# A nanobody against nitrile hydratase subunit beta

The nanobody covers a patch of bacterial nitrile hydratase subunit beta where short helices, loops and strands meet, presenting aromatic and aliphatic side chains alongside charged ones.

Target sequence: MNTATASPDEPIRYPDGATVRVRSGSPAHHFRTPAYIQGHTGVVDALCGVYPNPESLAHGGDGLPRQPLYRIRLRQTDLWSDYAGNPADTLLVDVYQHWLEPA

Starting nanobody: QVQLVETGGGLVQPGGSLRLSCTASGFTFSDFDMHWVRQAPGKGLEWLSSIDEDGFFKSYADSVKGRFTISRDNAKNTLYLQMNSLQPDDTAVYFCARPRSNSEPNTLGYWGQGTQVTVSS

A model of the two together, with the target as the first chain:
Amino acid sequence: MNTATASPDEPIRYPDGATVRVRSGSPAHHFRTPAYIQGHTGVVDALCGVYPNPESLAHGGDGLPRQPLYRIRLRQTDLWSDYAGNPADTLLVDVYQHWLEPA
Amino acid sequence: QVQLVETGGGLVQPGGSLRLSCTASGFTFSDFDMHWVRQAPGKGLEWLSSIDEDGFFKSYADSVKGRFTISRDNAKNTLYLQMNSLQPDDTAVYFCARPRSNSEPNTLGYWGQGTQVTVSS
């Protein structure tokens, strides 16, 4: 039975400017962040919204509790092995809260 | 062997749009994150955008966020870059790239020949 009346959103944990780390690994349900950002530290640029949990939906669940989705800014010199571009260059990626941890 | 072929470049006026394609062969395309990079005249390589195997996660260099959209069609082994609101400083050779291996996701080991994009009034 779906308990739609018990579907709170996951609380928003990270304000704009917070430093976060992208979790590494593969949870039991196997939706993951892109490998090239895992384990790297970035800064919350913005909250994009709160949406049904895609890992829950992919496994036949109801998407609850809904998860905050953040735009995360990472430095390109931290990501790419031989980055030769501007040291100030950044990358933006949208990552759900349950794939983030405090840095 | 691994082969990546970019098409869709050309000459456009400022404010114009282009759609680049990258056709992949010689590997299981759906197993890899894919990337777009560019090289402007006299400059080093600039990473632009990446997309994961499923097309669910996309990332963009700050300089192109909002103007460029990466996508992929795994049934056609093709990676795309939709480029809108092009400016003269977007003039470059554009490459698609694949990681050297799944254990080295931050090392881009395979590249196409590139396609020239020129933005000029």
């Amino acid at each position: 039975m779906n308990t739609a009346t018990a579907s709170p959103d996951e609380p928003i944990r990270y304000p704009d400017g917070a430093t976060v780390r992208v979790r590494s690994g593969s949870p039991a349900h196997h939706f993951r962040t892109p490998a090239y950002i895992q384990g790297h530290t970035g800064v919350v640029d913005a909250l994009c919204g709160v949406y049904p949990n895609p890992e829950s939906l992919a496994h036949g669940g109801d998407g609850l509790p809904r998860q905050p989705l953040y735009r995360i800014r990472l430095r390109q010199t931290d990501l790419w092995s031989d980055y030769a571009g501007n040291p100030a260059d950044t990358l933006l990626v949208d990552v759900y809260q349950h794939w983030l941890e405090p840095a | 062997q691994v082969q990546l072929v970019e098409t869709g470049g050309g000459l456009v006026q400022p404010g114009g749009s282009l759609r680049l394609s990258c056709t992949a062969s010689g590997f299981t395309f759906s197993d890899f994150d894919m990337h777009w990079v560019r090289q402007a005249p006299g400059k080093g390589l600039e990473w632009l955008s990446s997309i994961d195997e499923d097309g669910f996660f996309k990332s963009y260099a700050d300089s192109v966020k909002g103007r460029f959209t990466i996508s992929r069609d795994n049934a056609k082994n093709t990676l795309y870059l939709q480029m809108n609101s092009l400016q003269p400083d977007d003039t470059a050779v554009y490459f698609c790239a694949r990681p050297r291996s799944n254990s080295e996701p931050n090392t881009l080991g395979y590249w196409g020949q590139g396609t020239q994009v020129t933005v000029s009034s």

All structures and changes in binding described here are computed, not measured. Residues are numbered sequentially along each chain, not by an antibody scheme. Every mutation is made in the nanobody, on the best design so far, called the current lead.

## CDR1 and CDR2

Phe56 rests against target Pro54. Is the Phe56→Val mutant predicted to bind better than the starting design, worse, or the same?

Worse. The mutant cannot be placed reliably on the target. Valine may be too short to replace the ring's contact.

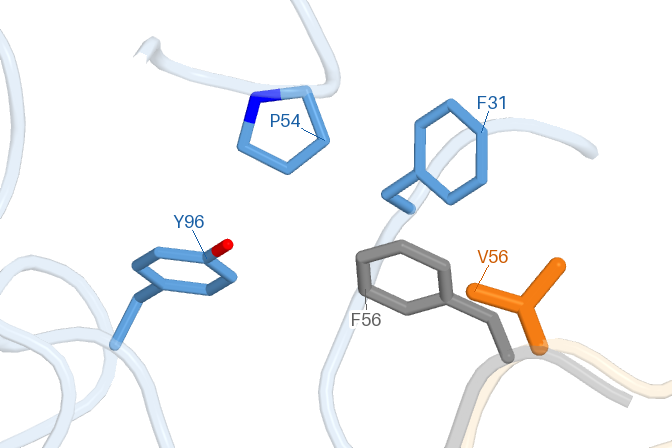
Phe56→Val near target Phe31, Pro54 and Tyr96, with the old side chain gray, the new one orange and target residues blue. In every panel, a dashed line is a polar contact in that particular model; only those that persist from model to model count as bonds in the text.

Asp33 lies against target Tyr36. What is Asp33→Pro likely to do to binding?

Likely diminish it. No dependable complex emerges. Proline removes a charge and constrains the backbone, either of which could unsettle this part of CDR1.

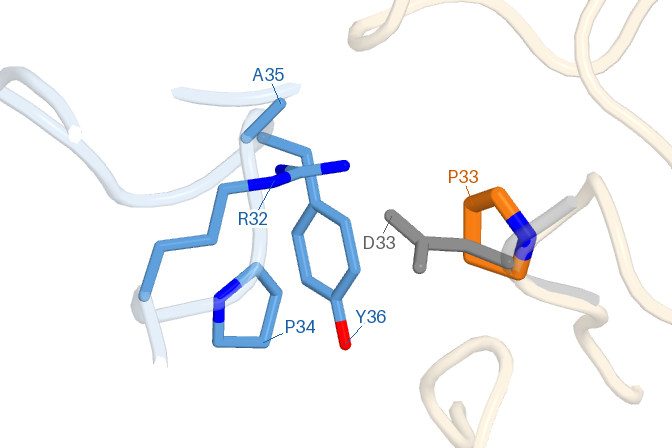
Asp33→Pro beside target Pro34, Ala35 and Tyr36.

Glu53 only grazes target Arg32, and Asp54 brushes target Phe31. Is the mutant with Glu53→Tyr and Asp54→Ser predicted to bind more strongly?

Yes, it appears to, and it becomes the current lead. Tyr53 lies against target Arg32, while Ser54 makes no lasting contact. Elsewhere, binder Phe56 meets target Phe31, binder Ser59 settles against target Tyr36, and binder Asn106 gains a backbone hydrogen bond to target Ser81. Aromatic rings pair well with arginine, but neither mutation can be credited alone.

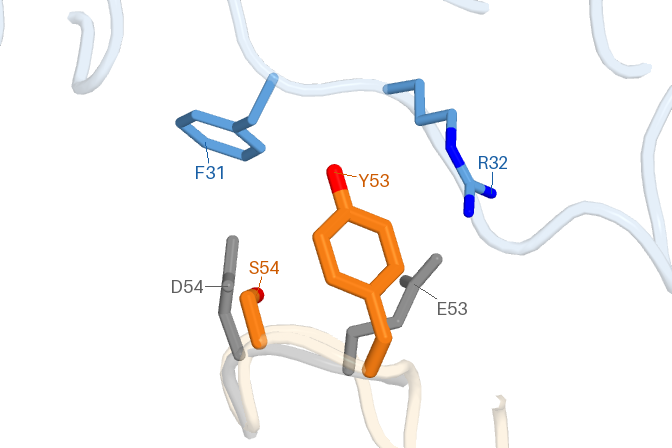
Glu53→Tyr and Asp54→Ser with target Phe31 and Arg32.

Asp33 touches target Tyr36, and Tyr53 touches target Arg32. With Asp33→Ala and Tyr53→Glu, is predicted binding better, worse, or the same?

Far worse, with no trustworthy binding arrangement. Both contacts may be lost, and this mutant alone cannot separate their importance.

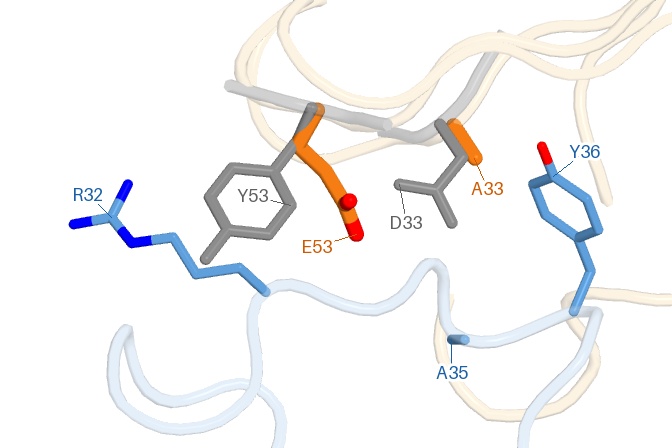
Asp33→Ala and Tyr53→Glu with target Arg32, Ala35 and Tyr36.

Ser50 also sits against target Tyr36. What is Ser50→Phe likely to do to binding?

Likely diminish it greatly. The model finds no convincing fit, perhaps because a phenyl ring needs far more room than serine occupies.

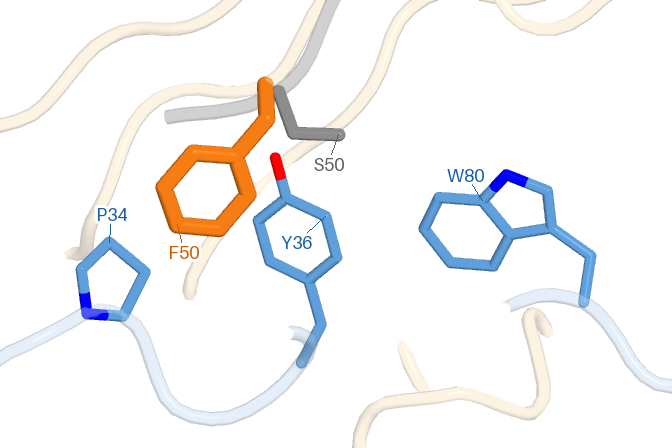
Ser50→Phe near target Pro34, Tyr36 and Trp80.

Phe57 spans target Arg32, Thr33 and Pro34. Is the Phe57→Val mutant predicted to bind more strongly?

Yes, it appears stronger, and the mutation is kept. Val57 touches only target Pro34, while binder Tyr53 and Phe56 lose their packing against target Arg32 and Phe31. The contacts do not explain the gain, though a compact side chain may sit more easily here.

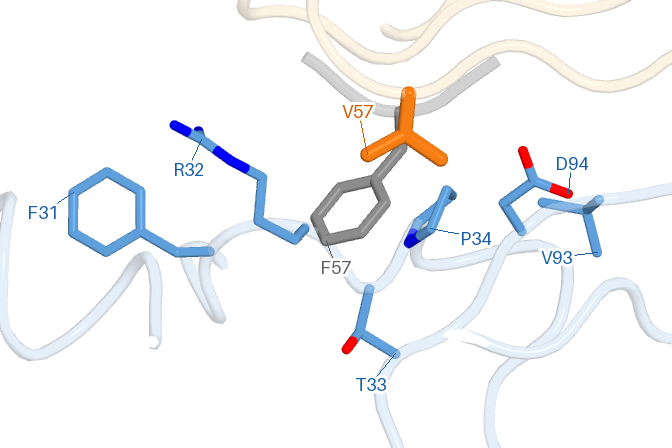
Phe57→Val with target Arg32, Thr33, Pro34 and Val93.

## CDR3 and the target backbone

Asn106 hydrogen-bonds to the backbone of target Tyr36 and Leu79, nestling against both and against target Trp80. Is Asn106→Trp predicted to be better for binding, worse, or the same?

Far worse. No credible complex is found. Tryptophan probably cannot fit this space or reproduce the amide's hydrogen bonds.

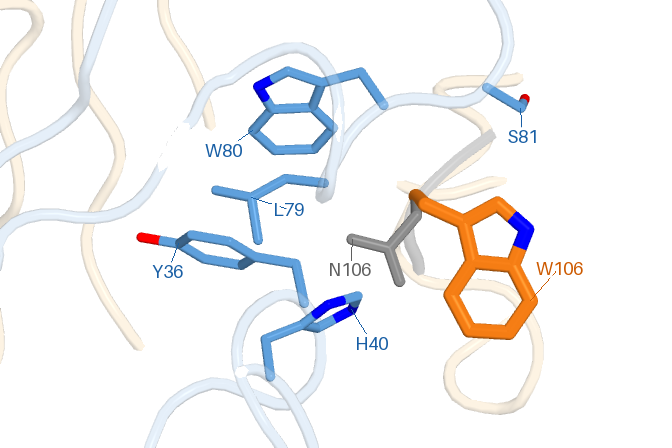
Asn106→Trp among target Tyr36, Leu79 and Trp80.

## The CDR2 face and neighboring loops

In the current lead, Tyr53 leans on target His29 and hydrogen-bonds to it. What is Tyr53→Glu likely to do to binding?

Likely nothing, so Tyr53 stays. Glu53 has no persistent partner, suggesting that the histidine contact is dispensable. This points to Asp33→Ala as the costly half of the earlier pair, although that mutant still carried Phe57.

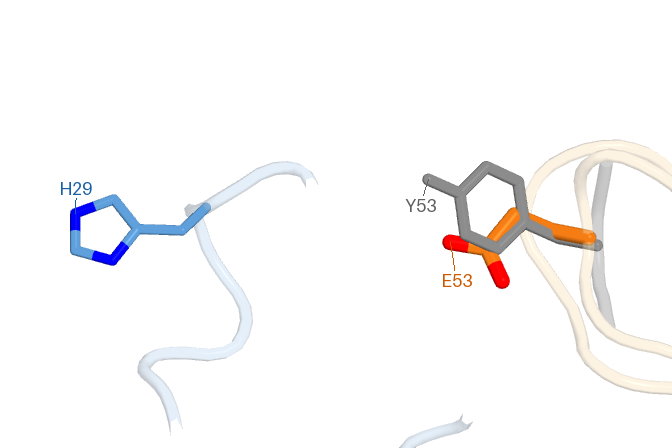
Tyr53→Glu beside target His29.

Ser59 hydrogen-bonds to target Tyr36 and touches target Leu91 and Val93, while Tyr53 engages target His29. Is the mutant with Tyr53→Phe and Ser59→Asn predicted to bind more strongly?

No, it appears to bind far more weakly, and its placement is uncertain. Since position 53 tolerates glutamate, the likelier cause is asparagine crowding the serine's site.

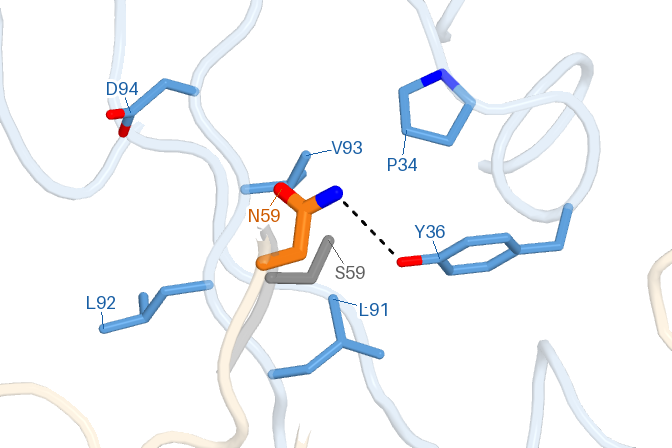
Ser59→Asn with target Tyr36, Leu91 and Val93.

Asp33 contacts target Tyr36, and Val57 contacts target Pro34. With Asp33→Glu and Val57→Phe, is predicted binding better, worse, or the same?

Worse. Yet Glu33 touches target Pro34, Ala35 and Tyr36, hydrogen-bonding to the backbone of Ala35 and Tyr36, and Phe57 reaches target Phe31, Pro34 and Trp99. Broader contact need not mean a better fit. Undoing the favorable valine mutation may account for the loss, and glutamate's own effect is unknown.

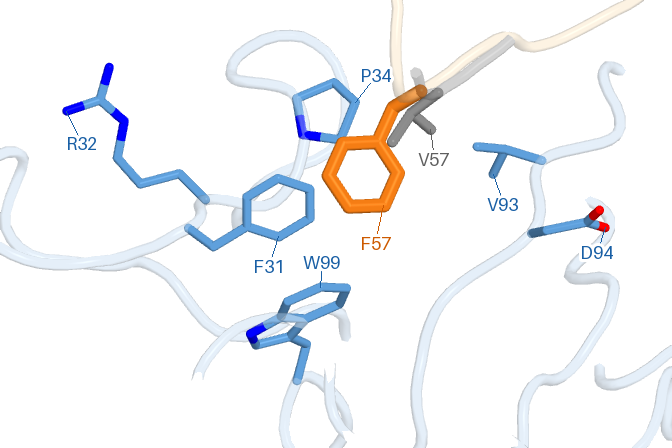
Val57→Phe near target Phe31, Pro34 and Trp99.

Val57 meets target Pro34, and Pro105 in CDR3 covers target Ala35 and Tyr36. What are Val57→Glu and Pro105→Trp together likely to do to binding?

Likely diminish it sharply. The nanobody finds no well-defined position. A charge against the target's proline, a bulky ring in CDR3, or both could be responsible.

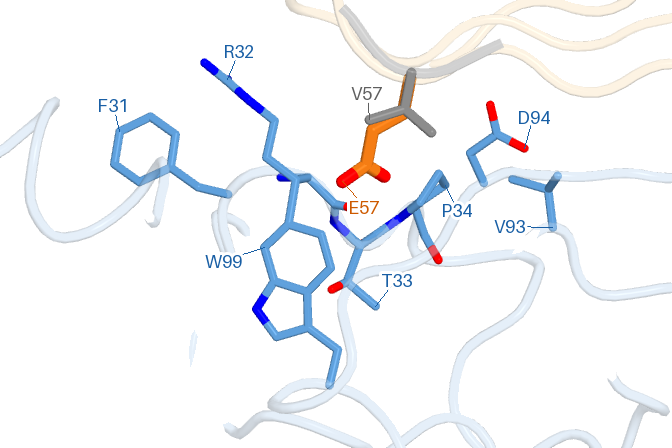
Val57→Glu, with the mutant laid onto the earlier design's pose, near target Arg32, Pro34 and Asp94.

Ser59 bonds to target Tyr36 beside target Leu91 and Val93. Is the Ser59→Glu mutant predicted to bind more strongly?

No, it appears much weaker, with no reliable structure to inspect. Burying a longer, charged side chain among nonpolar neighbors is probably costly.

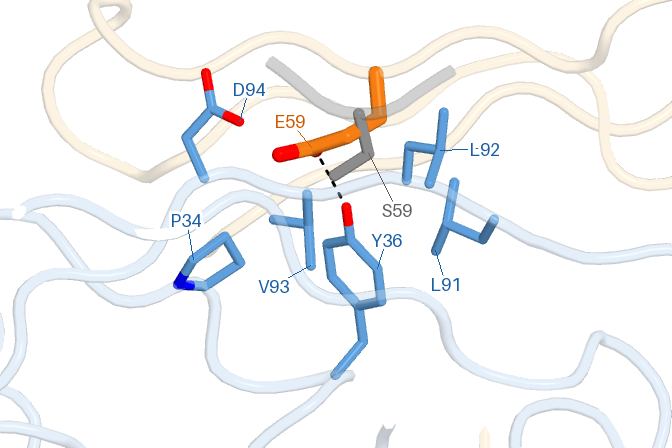
Ser59→Glu with target Tyr36, Leu91 and Val93.

## The base of CDR3

Leu108 makes no consistent contact with the target. Is Leu108→Met predicted to be better for binding, worse, or the same?

Better, and this mutant becomes the current lead. Met108 reaches target Trp80, and binder Lys65 no longer sits near the like charge of target Arg71. Methionine's flexible, sulfur-containing chain plausibly fits against an indole ring that branched leucine misses.

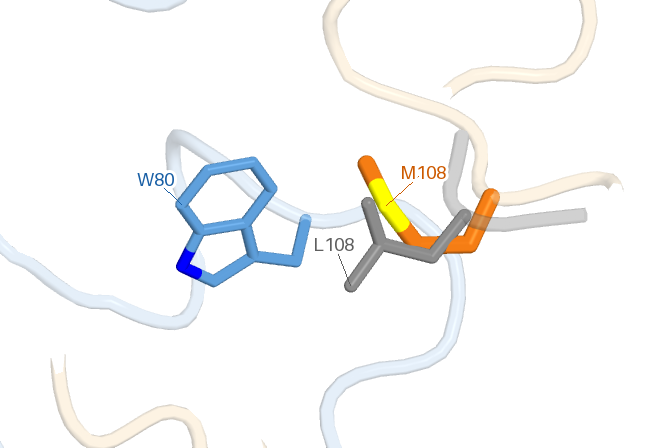
Leu108→Met beside target Trp80.

## Along the target strand and around Tyr36

Phe56 now has no stable partner, and Lys58 only skims target Leu92, Val93 and Asp94. What are Phe56→Tyr and Lys58→Ile together likely to do to binding?

Likely diminish it. Tyr56 touches and hydrogen-bonds to target Arg32, while Ile58 remains marginal. However, binder Asp33 and Ser59 lose their packing against target Tyr36, and binder Lys65 again approaches target Arg71. These shifts may outweigh the new bond, though neither mutation is tested alone.

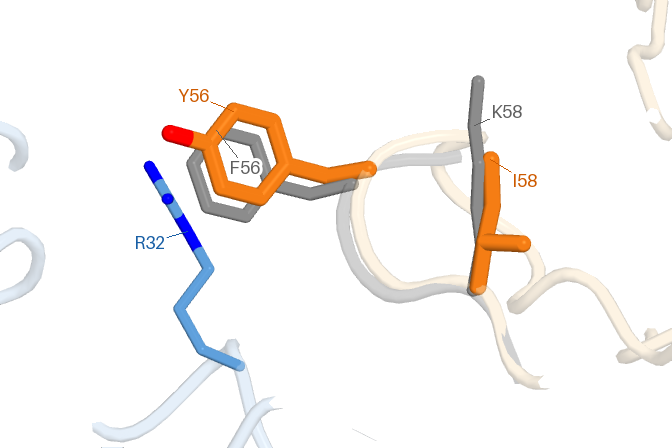
Lys58→Ile and Phe56→Tyr with target Arg32.

Ser59 hydrogen-bonds to target Tyr36 and fits against that residue and target Leu91 and Val93. Is the Ser59→Met mutant predicted to bind more strongly?

No, it appears far weaker and yields no convincing complex. Mutants carrying polar, charged and now nonpolar replacements all fare badly, suggesting that serine's small size, its hydroxyl, or both matter.

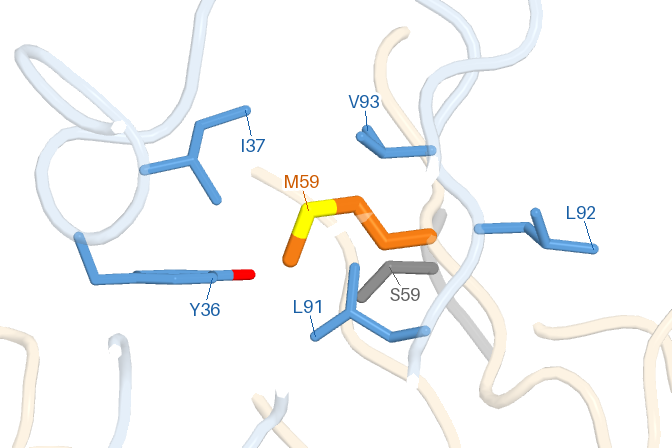
Ser59→Met among target Tyr36, Ile37, Leu91 and Val93.

Asp33 still rests on target Tyr36. Is Asp33→Arg predicted to be better for binding, worse, or the same?

Far worse, and the binding geometry is unresolved. Arginine adds bulk and reverses the charge. Together with the other mutants at this position, this suggests a preference for a short acidic side chain.

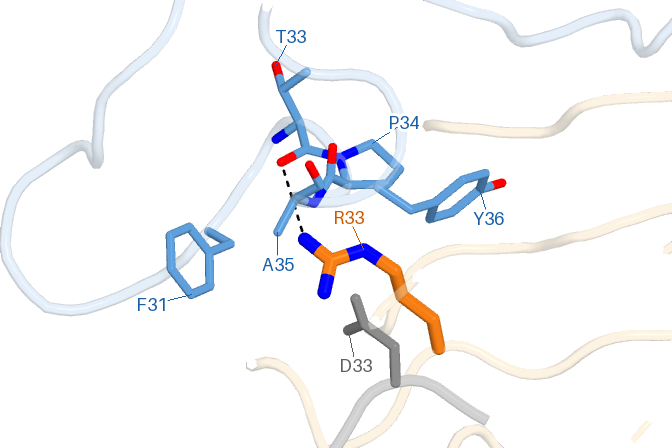
Asp33→Arg near target Pro34, Ala35 and Tyr36.

## The whole interface

The best design carries Glu53→Tyr, Asp54→Ser, Phe57→Val and Leu108→Met. It is predicted to bind far better than the starting nanobody, with a confidently modelled interface.

Final nanobody: QVQLVETGGGLVQPGGSLRLSCTASGFTFSDFDMHWVRQAPGKGLEWLSSIDYSGFVKSYADSVKGRFTISRDNAKNTLYLQMNSLQPDDTAVYFCARPRSNSEPNTMGYWGQGTQVTVSS

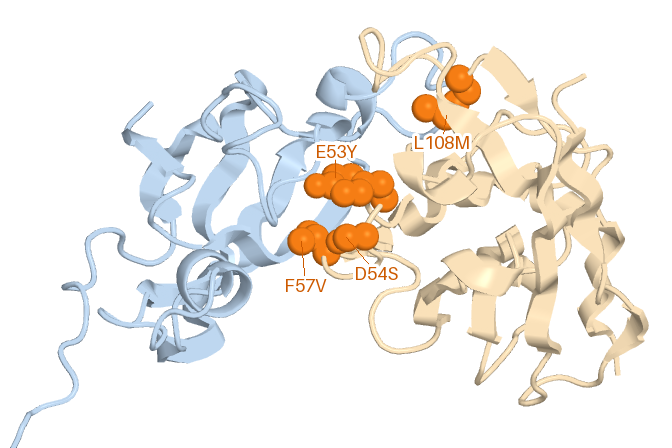
The final complex, with the target pale blue, the nanobody pale orange and side chains that differ from the start as orange spheres.

The predictions favor a close fit around target Tyr36, built from binder Asp33, His35, Ser50, Ser59, Pro105 and Asn106. They support keeping small serines at 50 and 59, aspartate at 33, and an amide at 106 that bonds to the target backbone. Compact valine at binder position 57 suits target Pro34, and flexible Met108 joins binder His35 and Trp47 against target Trp80.

The framework contributes too, although no mutant tests it. Binder Tyr60 and Asp62 pair backbone to backbone with target Leu92 and Thr90, and Asp62 forms a salt bridge with target Arg73.

Binder position 53 appears tolerant. What the predictions disfavor is bulk around target Tyr36, replacement of the small polar residues beside it, and peripheral contacts gained at the expense of that central packing.